User: A histidine sits in a loop of this flavodoxin site, alongside a hydrophobic patch of helix and strand. What suits such a surface? Here are the target and a 65-residue minibinder.

Target: MSHVLVVFQADTEQTEQLALAAGVGAVESEAGIRLRRLRVPGAVEVGHKGYGTLREADLLWADTVIVGLEGERAGTEELDGLLTVLKELDPIQMKGKRAWTFGPEGTASGKTEAQKIVEESLLAAGITPLPSVASDASDATERMKDVGRQLGRERI

Starting binder: MTEKEFQAKLKAILKFIAIAFEGSSRKIRREARRLTKRKARRAFKKGEKSFNLDFHGLKVKFELQ

A model of the two together, with the target as the first chain:
């Protein structure tokens, strides 16, 4: 069973909705999933959804990491928190894991500065960032589900 | 879509819902599951291809096909 970790900023509904769509797609491919929200320390949970906070154990568990980012710019406290977790990983334990990042527009645009910084950190941690995942769906949510299905398939 | 195919799809949908609400109270987890089952079964009986869940700020569309 493939293990897909979806890590996302959720200050806006847009990024959350795209991340959830990727998670739905991964489950449709029979993957195990974990949903983790990036938080500023001390941030209050949005509604009663209770997403967990990202921990190193989640990255050890995952075969594939999907990262959803809201900002065009690096340097948010949430992003710094993610980068700190990635910096502490043992690259030997991360070998063979892959990642994919998306920004506020999902798959529709080029990479933001936040995406570039996170992908550099993923690579330094031993996790291989994918440059793109193809989808011909016209709707952003449907494209994200399609990405989730593709990344949720078992690799052989 | 057959009843067997629907039950398989519903199982996957409920797995996602359980994960999405795993940090919530037991009451909310139970309500999320119950509401999702009800909406899915209603859509299946009506021959609808999808349904939406909007519960405690979680907004998700599920395909039944």
């Amino acid at each position: 069973m493939s293990h897909v970790l979806v890590v996302f900023q959720a200050d806006t509904e847009q990024t959350e909705q795209l991340a959830l769509a990727a998670g739905v797609g991964a489950v449709e491919s029979e993957a195990g999933i974990r949903l983790r929200r990036l938080r500023v320390p001390g941030a209050v949970e949005v509604g009663h959804k209770g997403y967990g906070t990202l921990r190193e154990a989640d990255l050890l568990w995952a075969d594939t990491v999907i990262v959803g980012l809201e900002g065009e710019r690096a340097g948010t406290e949430e992003l710094d928190g993610l980068l700190t977790v990635l910096k502490e990983l043992d690259p030997i334990q991360m070998k063979g894991k892959r990642a994919w990042t998306f920004g506020p527009e999902g798959t529709a645009s080029g990479k933001t500065e936040a995406q570039k910084i996170v992908e550099e950190s993923l690579l330094a941690a031993g996790i291989t960032p994918l440059p793109s995942v193809a989808s011909d769906a016209s709707d952003a949510t449907e494209r994200m589900k399609d990405v989730g299905r593709q990344l949720g398939r078992e690799r052989i | 879509m057959t009843e067997k195919e629907f039950q398989a799809k519903l199982k996957a949908i409920l797995k996602f819902i359980a994960i999405a609400f795993e940090g919530s109270s037991r009451k909310i987890r139970r309500e999320a599951r119950r509401l999702t089952k009800r909406k899915a079964r209603r859509a299946f009986k009506k021959g609808e291809k999808s349904f939406n869940l909007d519960f405690h700020g979680l907004k998700v569309k599920f395909e039944l096909q």

Model: All structures and outcomes here are computed, not measured. Each mutant is built on and compared with the reference, the best design so far.

User: What do H56N and K61R do to the starting binder?

Model: Its loop residue His56 rests against the target's His48, while the backbone of its strand residue Lys61 hydrogen-bonds to target Lys145. The mutant ranks far worse. No reliable binding arrangement emerges, and neither change can be blamed separately.

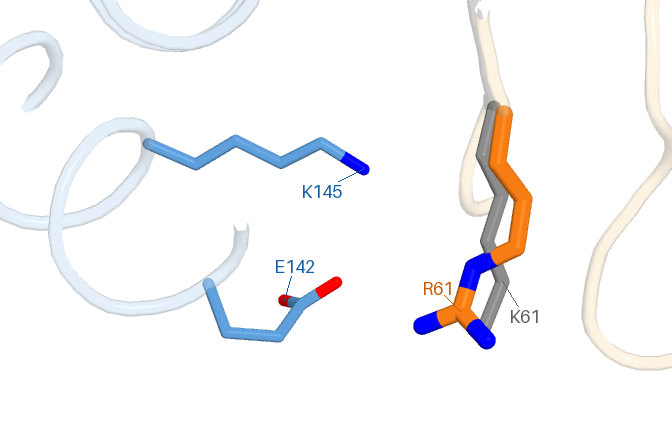
K61R near Glu142 and Lys145, overlaid on the earlier pose, with the old side chain gray, the new orange and target residues blue. Here and below, any dashes link polar atoms that lie close in one sampled model; the text goes by what most predictions agree on, which may be fewer bonds.

User: And E22P with G23D?

Model: In this binder loop, Glu22 forms a salt bridge with target Arg36, and Gly23 bonds backbone to backbone with target Gly50. The modelled interface deteriorates sharply, leaving the binder's placement uncertain. Proline removes the charge, and both changes restrict the backbone, which may distort the loop.

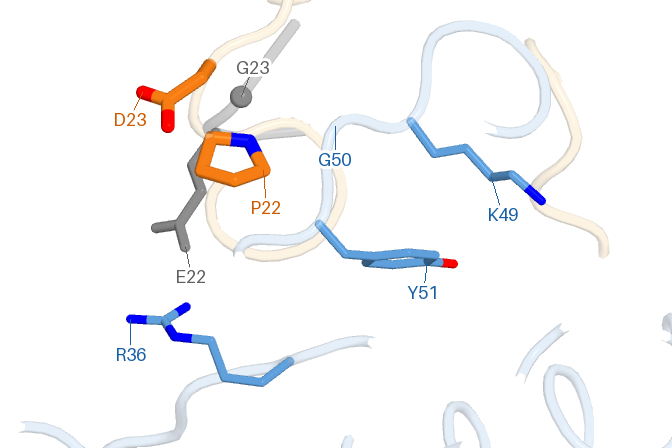
E22P and G23D overlaid on the earlier pose, near Arg36 and Gly50.

User: What about H56F?

Model: This replaces the histidine lying against target His48. It ranks better and becomes the reference. Phenylalanine keeps that contact, although binder Lys15 loses its hydrogen bond to target Ala31. A less polar ring may fit here more comfortably.

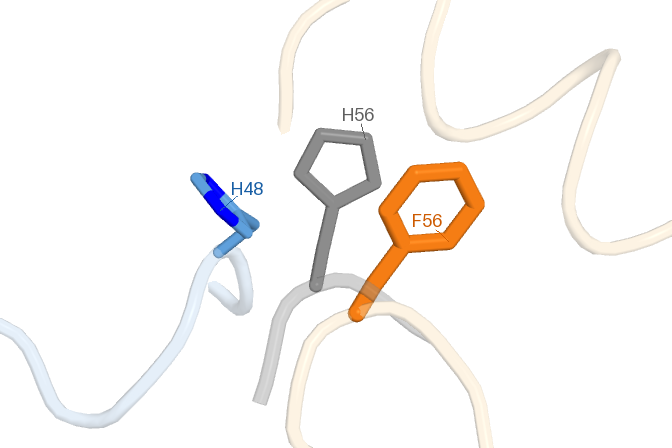
H56F beside His48.

User: How does F62L fare?

Model: Phe62, on the binder's second strand, covers Val24 in a target helix. With leucine, the modelled interface deteriorates greatly. Val24 is still contacted, so the contacts alone don't explain this; perhaps the broader ring fills the space more fully.

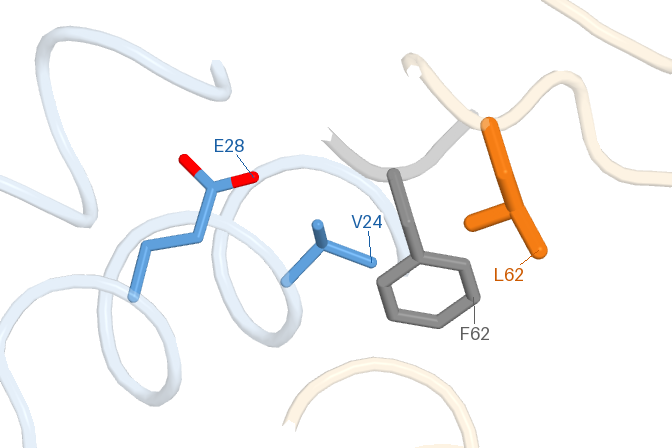
F62L near Val24 and Glu28.

User: And K61I next door?

Model: Lys61 meets target Lys145 through its backbone. The mutant ranks about the same, so the reference stays. Isoleucine preserves that bond, suggesting it doesn't require a lysine side chain.

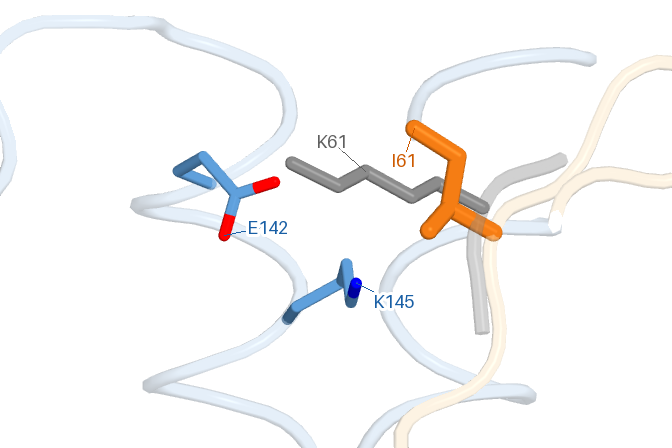
K61I near Glu142 and Lys145.

User: What happens with F21Y?

Model: Phe21, in the binder's first helix, leans on target Lys49. Tyrosine ranks worse. It only grazes target His48, and despite gains elsewhere, binder Gly23 loses its bond to target Gly50. The added hydroxyl may unsettle the fit against this loop.

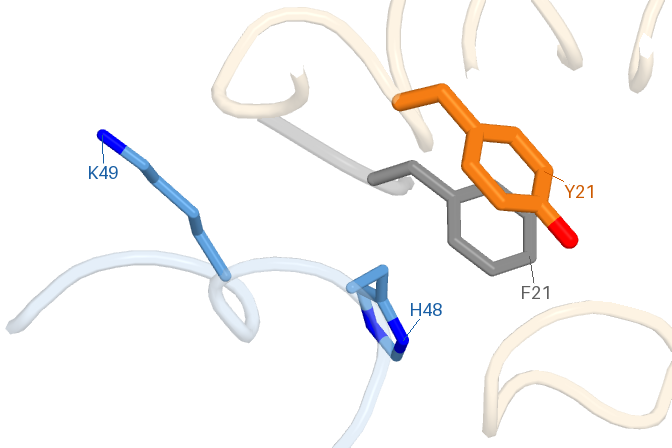
F21Y near His48 and Lys49.

User: What of F16R with I19L?

Model: Both lie in the first helix. Phe16 spans the target's Leu20, Gly23, Val24, Val27 and Ile33, while Ile19 meets its Ile33 and Leu35. This pair ranks far worse, with no dependable pose. Burying arginine in a hydrophobic patch is a plausible cause, though I19L may contribute.

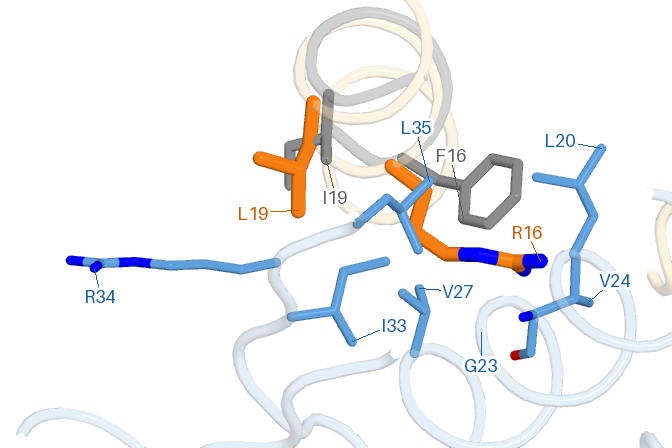
F16R and I19L overlaid on the earlier pose, near Leu20, Val24, Ile33 and Leu35.

User: And A12F with F16L?

Model: Binder Ala12 just brushes target Val27, one helical turn from Phe16 on the hydrophobic patch. The modelled interface deteriorates severely, and the binder finds no convincing position. Leucine may underfill the patch, or the new ring may crowd its edge.

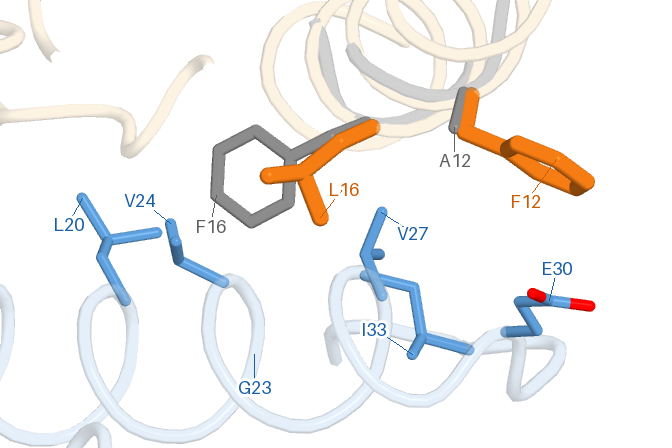
A12F and F16L overlaid on the earlier pose, near Val24, Val27 and Ile33.

User: What does E63P do?

Model: Glu63, on the second strand, sits near the target's similarly charged Glu142. Proline ranks far worse. No pose is trustworthy, perhaps because proline lacks a backbone amide hydrogen and disrupts the strand, outweighing any relief from repulsion.

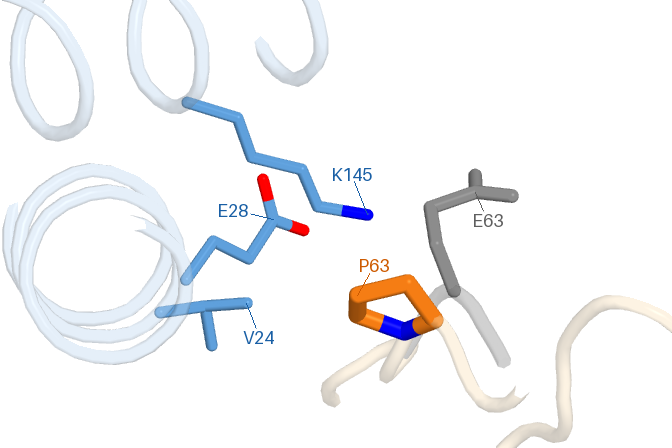
E63P near Val24, Glu28 and Lys145.

User: How about S24D?

Model: In the reference, this binder loop serine hydrogen-bonds to the backbone of target His48 and Gly50. The modelled interface improves, making this the new reference. Aspartate itself hardly reaches either residue, but the backbones of binder Ala20, Phe56 and Gly57 now bond to His48. Some side-chain packing is lost, including that of Phe56, so the gain probably reflects a reseating of the loops.

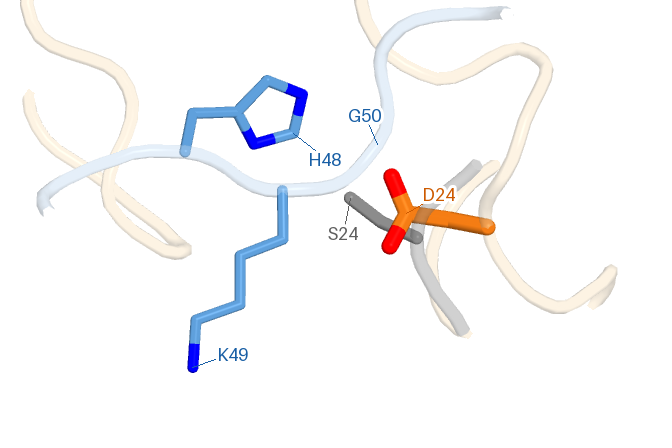
S24D near His48, Lys49 and Gly50.

User: What about F21L with E22Q?

Model: Binder Phe21 now lies against target His48, and Glu22 pairs with target Arg36 while touching Gly52. The result ranks far worse. Leucine retains the His48 contact, but glutamine scarcely meets Arg36. The missing salt bridge is a likely factor, though the smaller side chain at 21 could matter too.

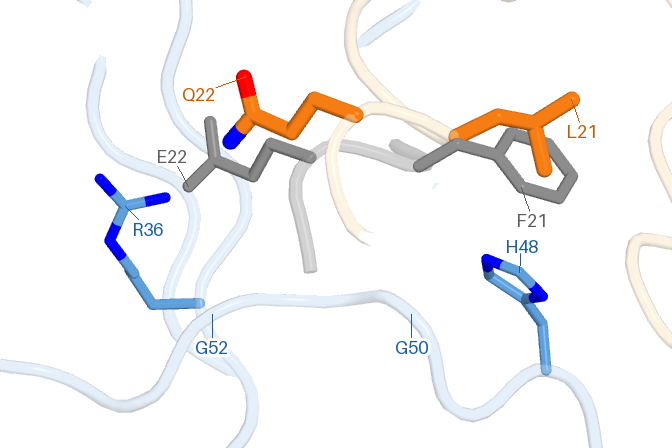
F21L and E22Q near Arg36, His48 and Gly52.

User: And E22S with L58A?

Model: Alongside the Glu22 salt bridge, this alters the binder's strand residue Leu58, which nestles against target Leu20 and His48. The modelled interface deteriorates drastically. The binder shifts, serine bonds to target Lys145 instead, and alanine makes no lasting contact. Shortening both side chains probably removes anchors that held the pose.

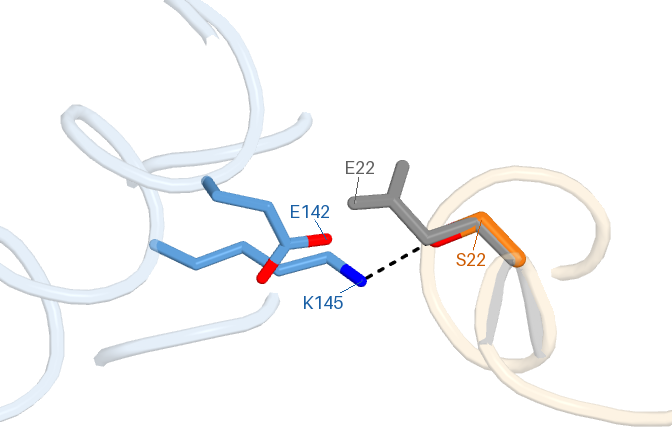
E22S near Glu142 and Lys145, with the old binder laid onto the new pose.

User: What comes of L58F with K59E?

Model: Binder Leu58 contacts target Leu20 and His48; its neighbour Lys59 forms a salt bridge with target Glu13 and a backbone bond to Gln17. Together the changes rank far worse. Phenylalanine keeps the same partners and the backbone bond survives, but Glu59 now faces Glu13. Repulsion is the likelier explanation, although the changes aren't separated.

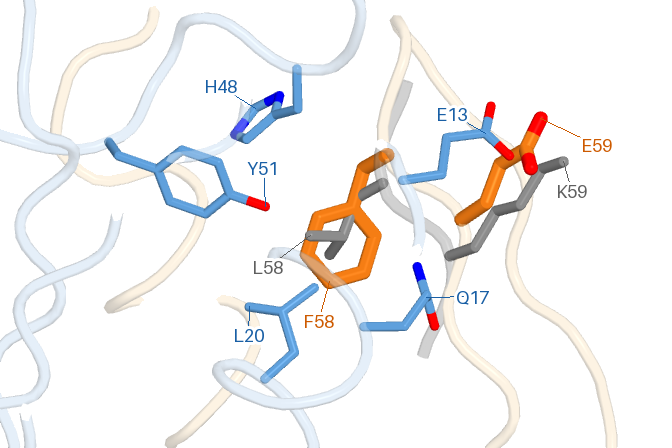
L58F and K59E near Glu13, Gln17, Leu20 and His48.

User: And E22Y on its own?

Model: It replaces the glutamate touching target Arg36 and Gly52. The mutant ranks far worse. Tyrosine only skims target Gly50, the salt bridge disappears, and binder Gly57 and Leu58 lose contact with His48. Every substitution tried at 22 removes the negative charge, which supports a role for pairing with Arg36.

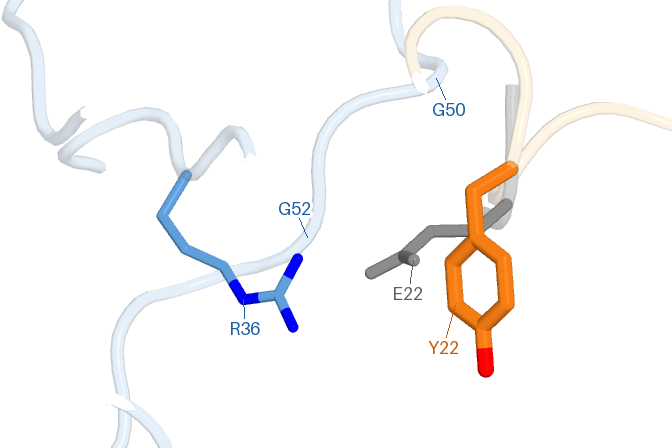
E22Y near Arg36, Gly50 and Gly52.

User: What does G57V do?

Model: This binder loop glycine bonds backbone to backbone with target His48. With valine, the modelled interface deteriorates heavily. The side chain presses against target His48 and Lys49, and Lys49 gains other partners, but the backbone bonds from binder 57 to His48 and from binder Gly23 to Gly50 vanish. Glycine probably allows a closer approach.

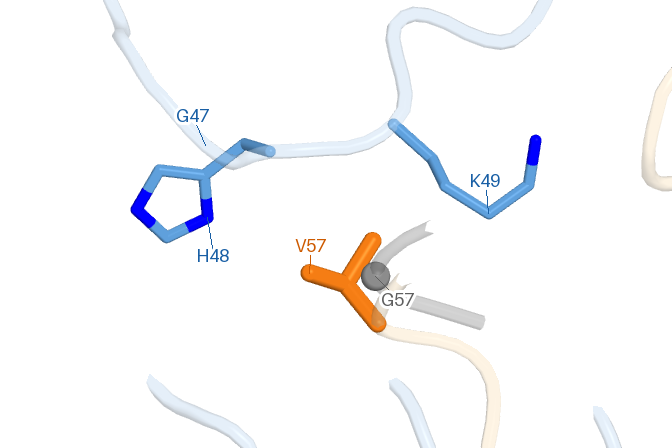
G57V near Gly47, His48 and Lys49.

User: How do A12L and E63D fare?

Model: Binder Ala12 makes slight contact with target Val27, and Glu63 now has a salt bridge to target Lys145 while remaining near Glu142. This mutant ranks better and becomes the reference. Leucine settles against Val27; aspartate keeps the salt bridge, though it lies near both Glu28 and Glu142 of the target. Added hydrophobic contact could explain the gain, but neither change is tested alone.

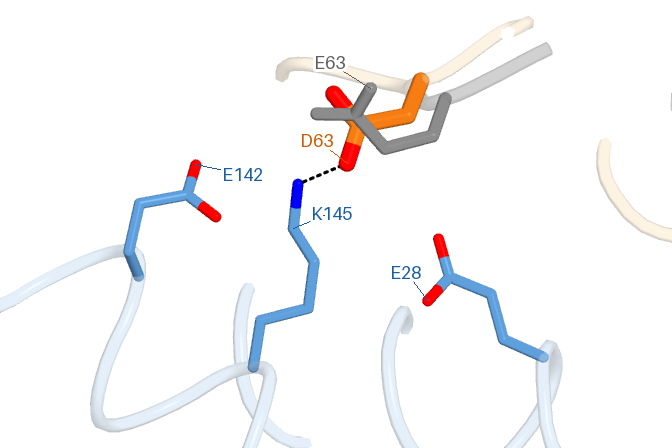
E63D near Glu28, Glu142 and Lys145.

User: Which design is best overall?

Model: The one carrying A12L, S24D, H56F and E63D. It ranks far better than the start, and its interface is predicted with confidence.

Final binder: MTEKEFQAKLKLILKFIAIAFEGDSRKIRREARRLTKRKARRAFKKGEKSFNLDFFGLKVKFDLQ

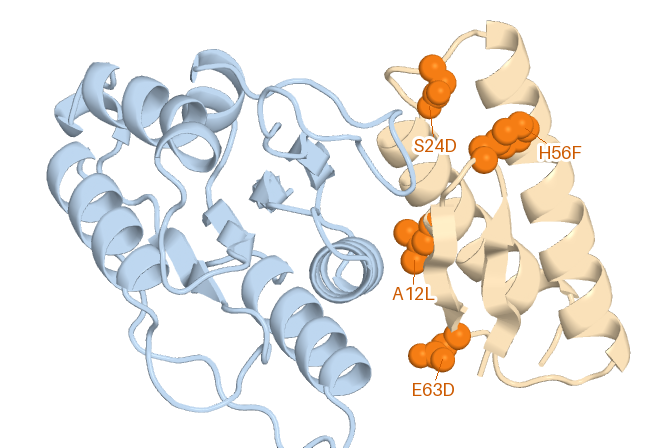
The final complex, with the target pale blue, the binder pale orange and side chains that differ from the start as orange spheres.

User: So what does this target want from a binder?

Model: The predictions favor hydrophobic cover from Leu20 to Leu35 of the target, supplied by the binder's Leu12, Phe16, Ile19, Leu58 and Phe62. The evidence for an aromatic ring is clearest at 62, since 16 changes only in pairs.

At the target's His48 loop, they favor close backbone hydrogen bonding, with binder glycines at 23 and 57, phenylalanines at 21 and 56, and aspartate at 24. Around the edge, they favor complementary charges: binder Glu22 for Arg36, Lys59 for Glu13, and an acidic residue at 63 for Lys145. Binder position 61 tolerates isoleucine.

They argue against tyrosine at 21, valine at 57, proline at 63 and losing the acid at 22. Less certainly, they also disfavor a charge in the hydrophobic patch or an acid facing the target's Glu13.